Side-chain swaps in a minibinder against ureidoglycolate lyase

The starting design was a 64-residue minibinder of three helices and a short strand, modelled against ureidoglycolate lyase from Rhodobacterales. All structures were computed, and every verdict on binding came from a prediction rather than a measurement.

Target sequence: MTMTLPEILIASDEGFAPYGALIRHAGGAGRSYADLATADMASETRPRLWTVHRAPDPGGVALTGLERHPLSAQSFLPLGAVTLLAAVCPTLPDGGPDLAAMQAFILPPGTGISYRRGTWHHGLISLDAPCDIAVFMGCKSADEDTELFVLPERIDFPAGDIPRR

Starting binder: MSLSVEELREFGLIVRQEPGMTAEELLEELIAVARARGIDVESPEFQRVLDLQAESIRREIRRR

This is the structural model for those sequences.
């Protein structure tokens, strides 16, 4: 049975809630706290902040694997106003990613995310332009706690199926 | 040929990625995990899947 690609949705608080939370200001006066980023860490971890560079892949938009971090939530804060794609999966009872229930979201420019501890996800994909992204996560001192699900075949998103609004 | 979602899940394997691992080290871990699950790693079917997984791993490592 050929895999059906997930519908790519514009990220919303309600739609993303099973996987984590969006990081963005709600508008108006006051603060919008990103509490998931700091609240969901195992006691043996220490918070770390680093940056990564993401650029569109000339070979197209594709998933090559999924990862999760069993000891901490992980947060991504774009340092530029680019459109990012997030891909996530629910977790099956055996701990693996539920690929049949994969969801994909477009993050509007300037919108960050926090993934709940243990959420299967692909690294953020920049669709149109290079972008630096700040990453925040609880880490063990010497190691990042990463489980990698290695796909036996990449999952491609045809360009015509990716919304750009 | 594209794999079904059932095949992607069946042949997809979970490995622990250590900082600084090479593509070859990750592939050796993948083979070890497959063998531990009772997969016939010498079979032509697995060897074909391993070739696809090798490309996916090398792309992932090059992504930084």
């Amino acid at each position: 049975m050929t895999m059906t690609l997930p519908e790519i949705l514009i990220a919303s608080d309600e739609g993303f809630a099973p996987y984590g939370a969006l990081i963005r200001h709600a508008g108006g006066a006051g603060r919008s706290y990103a509490d998931l980023a700091t609240a969901d860490m195992a006691s043996e971890t220490r918070p770390r902040l680093w940056t990564v560079h993401r650029a569109p892949d000339p070979g197209g938009v594709a998933l090559t694997g999924l990862e999760r971090h069993p000891l901490s939530a992980q947060s991504f804060l774009p340092l530029g106003a680019v459109t990012l794609l997030a891909a996530v999966c629910p977790t099956l009872p055996d701990g693996g990613p539920d690929l049949a229930a994969m969801q994909a979201f477009i993050l509007p420019p300037g919108t960050g995310i926090s993934y709940r501890r243990g959420t299967w996800h692909h690294g953020l994909i920049s669709l149109d332009a290079p972008c630096d992204i700040a990453v925040f996560m609880g880490c063990k001192s010497a190691d990042e706690d990463t489980e990698l699900f290695v796909l036996p075949e990449r999952i491609d998103f045809p360009a015509g199926d990716i919304p750009r609004r | 040929m594209s794999l079904s979602v059932e095949e992607l899940r069946e042949f997809g394997l979970i490995v622990r990625q250590e900082p600084g691992m090479t593509a070859e080290e990750l592939l050796e871990e993948l083979i070890a995990v497959a063998r531990a699950r009772g997969i016939d790693v010498e079979s032509p079917e697995f060897q074909r899947v391993l070739d696809l997984q090798a490309e996916s791993i090398r792309r992932e490592i090059r992504r930084r």

The binder's strand lay alongside a strand of the target, with backbone hydrogen bonds from Leu13, Val15 and Gln17 to target Val150, Leu148 and Thr146, respectively. Helix 1 rested on a largely nonpolar patch that included target Met3, Leu99 and Pro152, while helix 2 touched target Val150. Helix 3 ran past target Pro152 and Thr64 and formed a salt bridge with target Asp57. Each variant below was made from the best design so far and compared with it. All swaps were in the binder, and target residues are identified as such.

1. Leu13→Phe/Ile14→Arg ranked better than the starting design. Ile14 had lain against target Trp120 and Phe149. Arg14 kept the contact with target Phe149, reached target Gly95 and Gly96, and added a salt bridge to target Glu147 and a hydrogen bond to the backbone of target Asp94. Phe13 preserved the strand pairing. Arginine's long stem and charged tip plausibly suited this mixed surface, despite the like charge of target Arg68 nearby, but neither swap was tested alone. Both were carried forward.

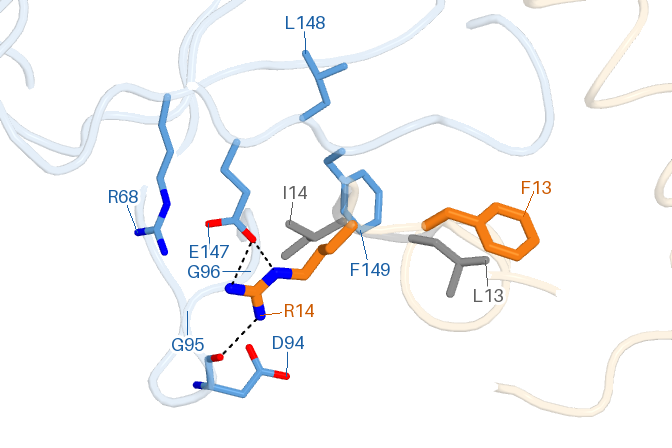
Leu13→Phe/Ile14→Arg near target Arg68, Asp94, Glu147 and Phe149, with old side chains in gray, new ones in orange and target residues in blue. These views use one predicted model apiece and draw its polar contacts as dashes; the text follows the consensus of the predictions, so the two can differ.

2. Leu26→Trp was predicted to impair binding greatly. Leu26, in helix 2, had rested against target Leu148, and with tryptophan there the binder could not be placed reliably. The large indole ring may not have fitted between the helix and the target strand.

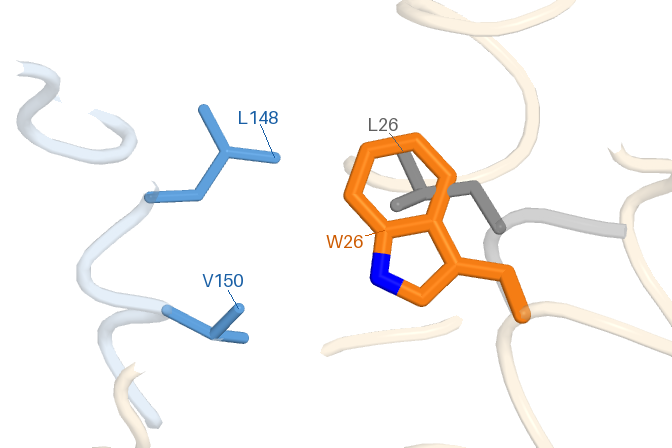
Leu26→Trp beside target Leu148 and Val150.

3. Leu52→Val/Arg59→Ile ranked far worse. In helix 3, Leu52 had touched target Thr64, Glu153 and Arg154, and Arg59 had formed the salt bridge with target Asp57. Neither replacement held a consistent contact, and the binder settled in a different position. Shorter reach and the missing charge could each have contributed.

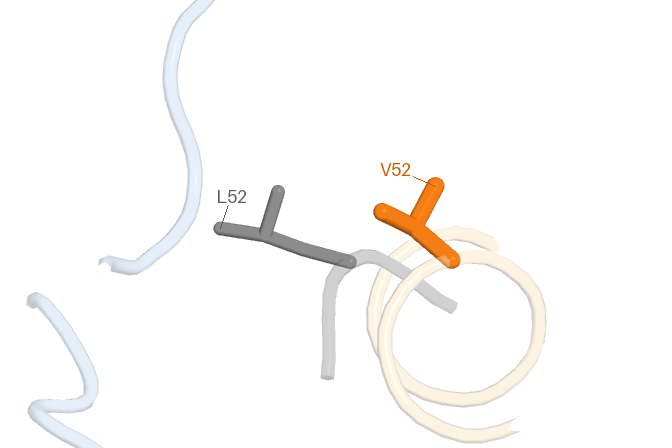
Leu52→Val, with the old binder laid onto the new pose and no target residue near enough to draw.

4. With Arg14→Tyr, predicted affinity fell sharply. The variant had no dependable binding arrangement, so its contacts could not be read. Tyrosine could not have supplied the salt bridge to target Glu147, and its rigid ring was probably less able to follow arginine's path toward the backbone of target Asp94.

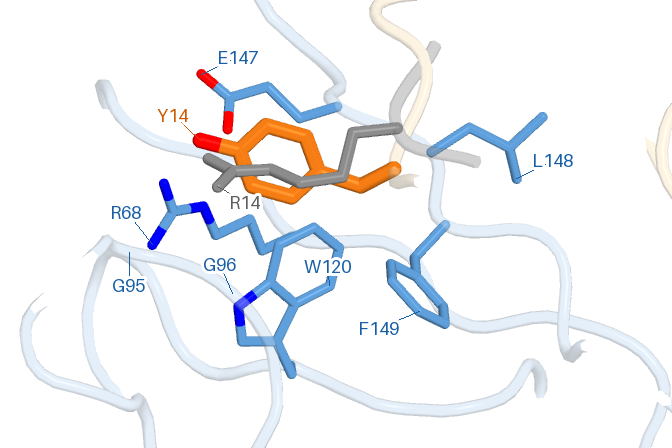
Arg14→Tyr among target Arg68, Trp120, Glu147 and Phe149.

5. Leu3→Arg/Phe11→Arg/Val15→Leu was predicted to improve binding. Arg3 gave up the contacts that Leu3 had made with target Pro152 and Glu153. Arg11, however, lay against target Pro152 as the phenylalanine had, and added a salt bridge to target Glu153. Leu15 kept its backbone bond to target Leu148 and extended its side chain to target Val150. The new charge pair and nonpolar contact may together have outweighed the loss, although their shares were unknown. All three swaps entered the best design so far.

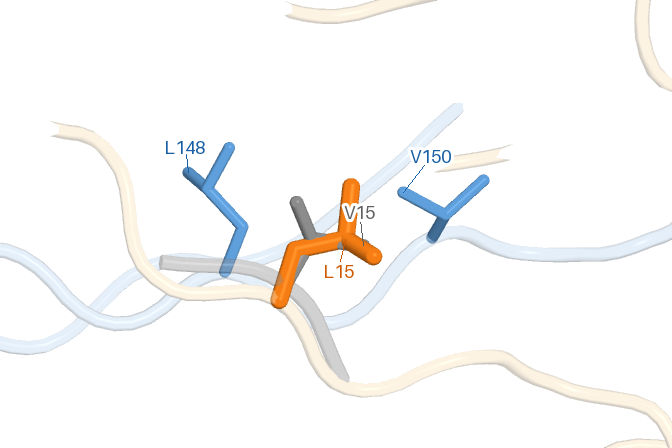
Val15→Leu next to target Leu148 and Val150.

6. Ser2→Tyr/Arg3→Tyr/Leu8→Gln ranked worse. Both tyrosines engaged target Glu153, and Gln8 hydrogen-bonded to that residue's backbone while retaining leucine's contacts with target Met3 and Pro152. Meanwhile, Arg11 lost its salt bridge to target Glu153. The new contacts apparently did not repay that loss or the cost of putting a polar amide into a nonpolar patch.

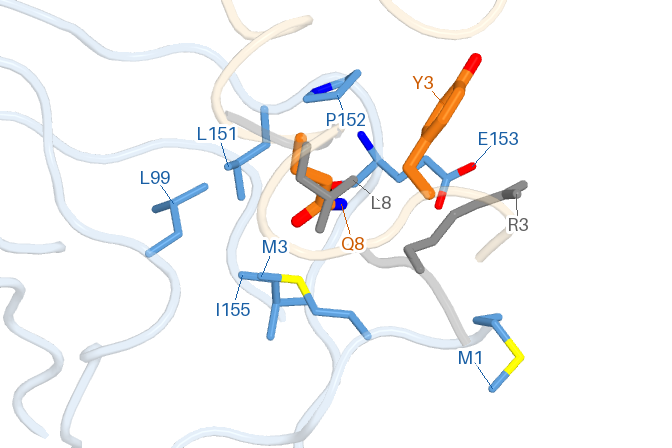
Arg3→Tyr/Leu8→Gln near target Met3, Pro152 and Glu153.

7. Gln17→Ile/Glu18→Arg, in the loop after the strand, was expected to hurt binding. Ile17 reproduced glutamine's contacts with target Thr146 and Leu148, and Arg18 only grazed target Ala142, where glutamate had made no lasting contact. The binder moved as a whole, gaining contacts along helix 3 but separating Val5 from target Met3, Leu99 and Ala100. That loss may have mattered, though the local contacts did not explain the movement.

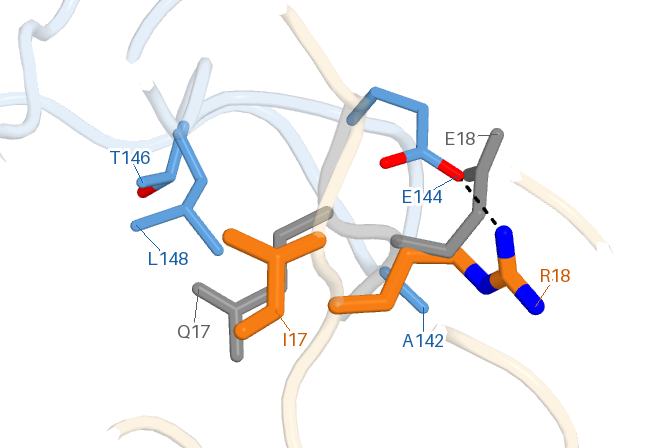
Gln17→Ile/Glu18→Arg near target Ala142, Glu144, Thr146 and Leu148.

8. Met1→Trp/Leu8→Trp/Gln53→Thr ranked much worse. Trp1 found new contacts at the target's N-terminus, and Trp8 extended leucine's reach to target Leu151 and Ile155. Gln53 had hydrogen-bonded to the backbone of target Thr64 and Leu151, whereas the shorter threonine made neither bond and merely brushed target Val150. Val5 also parted from target Leu99. Crowding under helix 1 and the lost hydrogen bonds were both plausible causes.

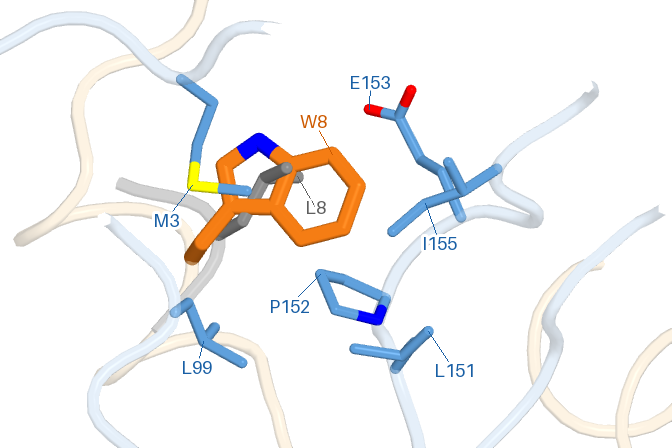
Leu8→Trp among target Met3, Leu99, Leu151, Pro152 and Ile155.

9. Predicted affinity fell steeply with Arg3→Val/Arg16→Ala. No trustworthy placement emerged, even though Arg3 had held no regular contact and Arg16 had only skimmed target Thr146 and Glu147. The contacts did not account for so large an effect. Removing two positive charges near an acidic stretch of the target was one possible cause.

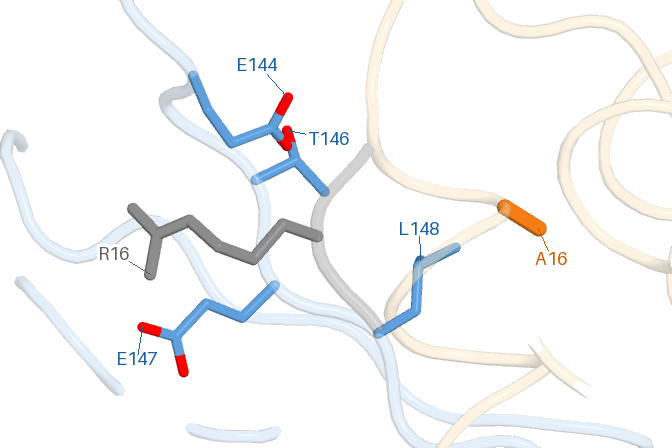
Arg16→Ala near target Glu144, Thr146 and Glu147, with the variant laid onto the earlier design's pose.

10. Leu15→His/Leu26→Gln/Leu52→Lys was expected to hurt binding badly. His15 kept its backbone bond but no longer touched target Val150, Gln26 left target Leu148, and Lys52 retained just a faint contact with target Thr64. The binder was displaced, and the backbone bond from Gln17 to target Thr146 disappeared. Making three leucines polar probably removed much of the hydrophobic support around the paired strands.

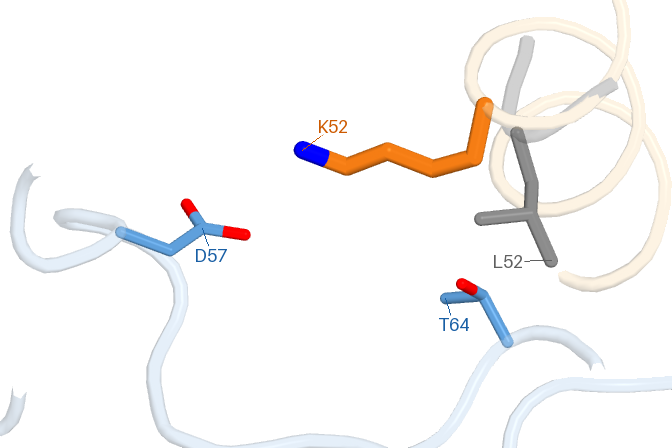
Leu52→Lys near target Asp57 and Thr64, with the old binder laid onto the new pose.

11. Val49→Tyr ranked far worse. In helix 3, the tyrosine kept valine's contact with target Pro152 and added a hydrogen bond to the backbone of target Leu151. Elsewhere, side-chain contacts were lost between Arg11 and target Glu153, Arg14 and target Gly95, and Gln17 and target Thr146, while Arg63 approached the like charge of target Arg54. The larger ring may have bought its hydrogen bond at the expense of the overall fit.

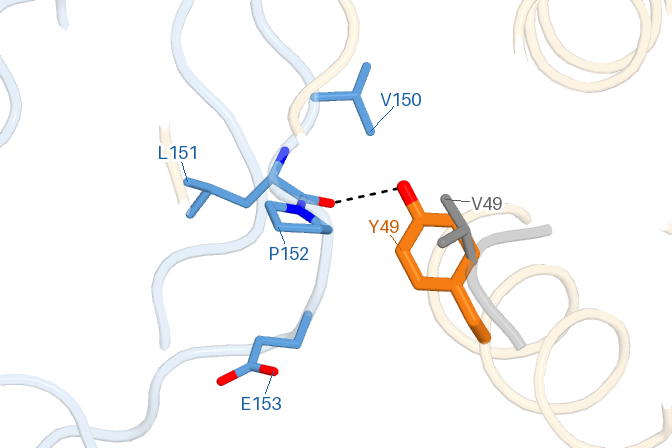
Val49→Tyr beside target Val150, Leu151, Pro152 and Glu153.

12. With Val5→Phe, predicted affinity rose. The phenylalanine kept valine's contacts with target Met3, Leu99 and Ala100 and reached target Ile155 as well. Arg9 gained a contact with target Leu99, while Arg14 lost one with target Gly96. The nonpolar patch seemed to have spare room here that an aromatic ring could fill, and this variant became the best design so far.

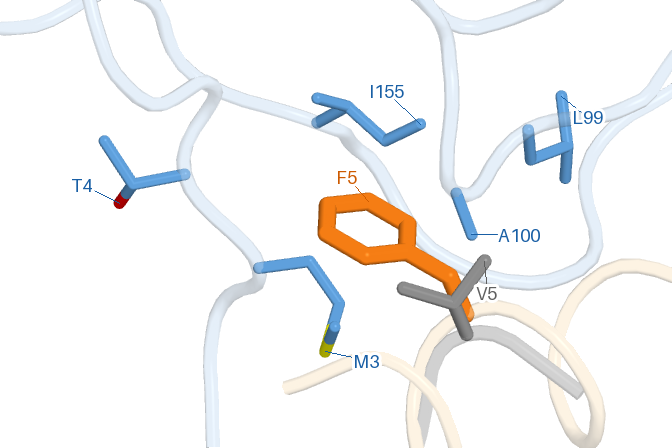
Val5→Phe among target Met3, Leu99, Ala100 and Ile155.

13. Leu8→Phe was predicted to impair binding severely. Leu8 had touched target Leu99, Leu151, Pro152, Glu153 and Ile155, and the ring kept all of these and added target Met3. However, Phe5 lost target Ile155, Arg11 no longer lay against target Glu153, and Gln53 lost its hydrogen bond to target Leu151. This suggested that leucine already fitted the site and that the ring disturbed its neighbours.

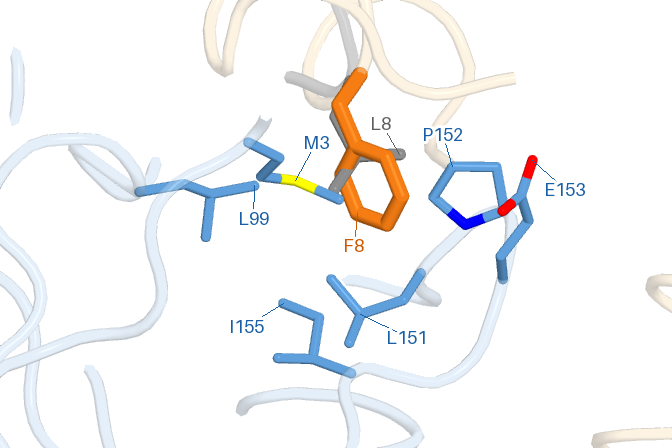
Leu8→Phe among target Met3, Leu99, Leu151, Pro152 and Ile155.

14. Val49→Asp ranked much worse. Aspartate abandoned valine's contact with target Pro152, and both Arg11 and Leu52 lost close contact with target Glu153. A carboxylate was probably ill suited to a proline ring with an acidic neighbour. Taken with the tyrosine variant, this pointed to a preference for a compact, nonpolar side chain at position 49.

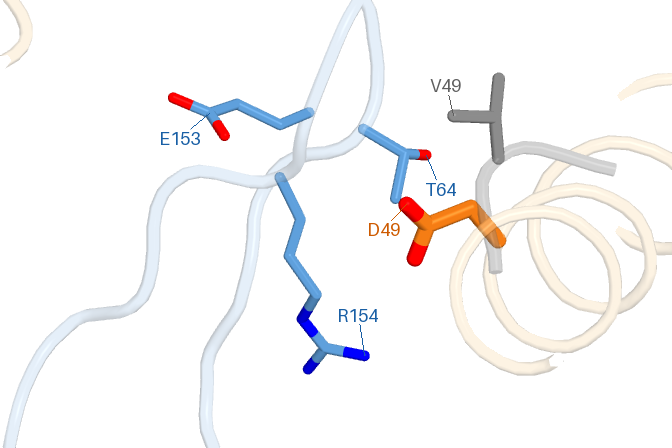
Val49→Asp near target Thr64, Glu153 and Arg154, with the old binder laid onto the new pose.

15. Leu8→His/Leu26→Phe was expected to hurt binding. His8 hydrogen-bonded to target Glu153 and touched target Met3, but gave up leucine's contacts with target Leu99, Leu151 and Ile155. Phe26 stayed on target Leu148 and reached target Val150, which Leu15 ceased to touch. Poorer nonpolar coverage at position 8 and crowding at position 26 both fitted the result.

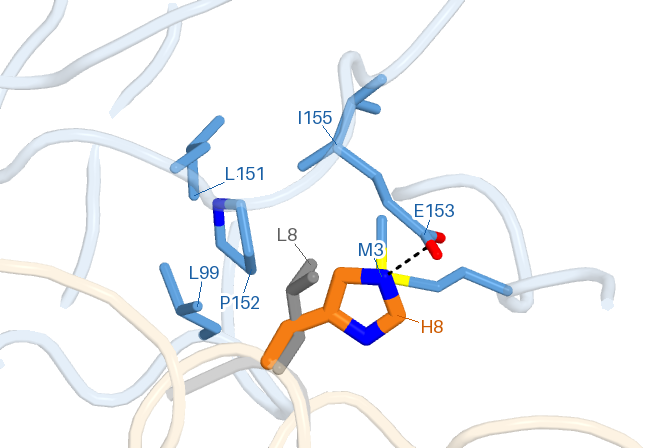
Leu8→His near target Met3, Leu99, Pro152 and Glu153.

16. Gln17→His ranked worse. Histidine preserved the backbone bond to target Thr146 and the side-chain contacts with target Thr146 and Leu148, while Arg3 and Arg14 each gained a little contact elsewhere. Nothing in these contacts explained the decline.

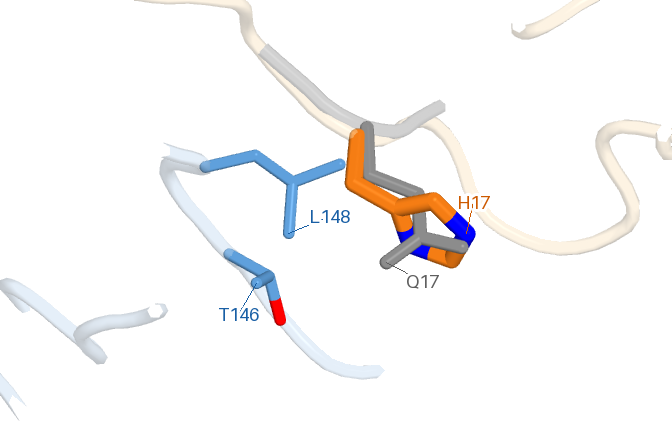
Gln17→His beside target Thr146 and Leu148.

17. Predicted affinity fell markedly with Phe5→Leu/Leu8→Phe/Arg59→Lys. Leu5 covered less than the ring had, losing target Met3 and Ala100, and Phe8 exchanged target Leu99 and Leu151 for target Met3. Lys59 kept the salt bridge to target Asp57 but not arginine's close fit against that residue and target Gly59. Because Leu8→Phe had ranked far worse on its own, the effects of the other two swaps remained uncertain.

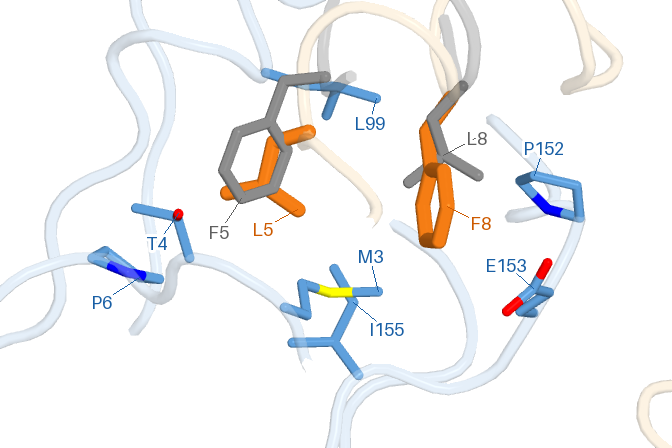
Phe5→Leu/Leu8→Phe near target Met3, Leu99, Pro152 and Ile155.

18. Arg59→Asn was predicted to impair binding greatly. With this short, neutral side chain, the position of the binder became uncertain. Asparagine could not replace the salt bridge to target Asp57, so arginine's reach and charge appeared to be worth more than any repulsion from nearby target Arg154.

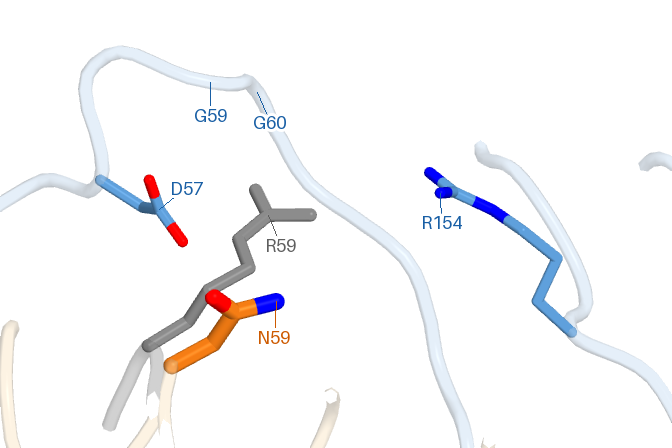
Arg59→Asn near target Asp57, Gly59 and Arg154, with the variant laid onto the earlier design's pose.

The best design overall was variant 12, which carried Leu3→Arg/Val5→Phe/Phe11→Arg/Leu13→Phe/Ile14→Arg/Val15→Leu. It ranked far better than the start, and its interface was predicted with confidence.

Final binder: MSRSFEELRERGFRLRQEPGMTAEELLEELIAVARARGIDVESPEFQRVLDLQAESIRREIRRR

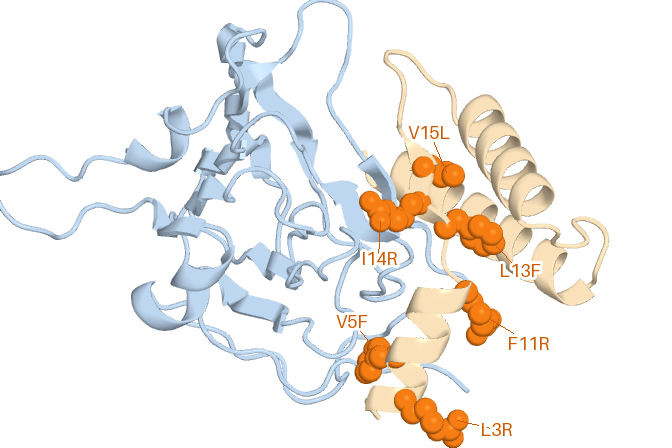
The final complex, with the target in pale blue, the binder in pale orange and side chains that differ from the start as orange spheres.

For this target, the predictions favored a binder strand paired through positions 13, 15 and 17 with target Val150, Leu148 and Thr146, and flanked by well-fitted nonpolar side chains. Position 5 benefited from phenylalanine over the patch formed by target Met3, Leu99, Ala100 and Ile155. The preferred residues elsewhere were aliphatic: leucine at 8 and valine at 49 around target Pro152, and leucine at 26 against target Leu148. Leucines at 15 and 52 also belonged to the favored set, though these positions were changed only alongside others.

Around that core, the predictions favored arginines facing acidic groups: position 14 toward target Glu147, position 59 toward target Asp57 and, on less direct evidence, position 11 toward target Glu153. Glutamine was best retained at 17, and probably at 53, where it reached the target's backbone. The changes to avoid were bulky rings at 8, 26 and 49, polar or charged groups in the nonpolar core, and loss of the salt-bridging arginines. An added contact or hydrogen bond was seldom favored when it cost neighbouring residues their own.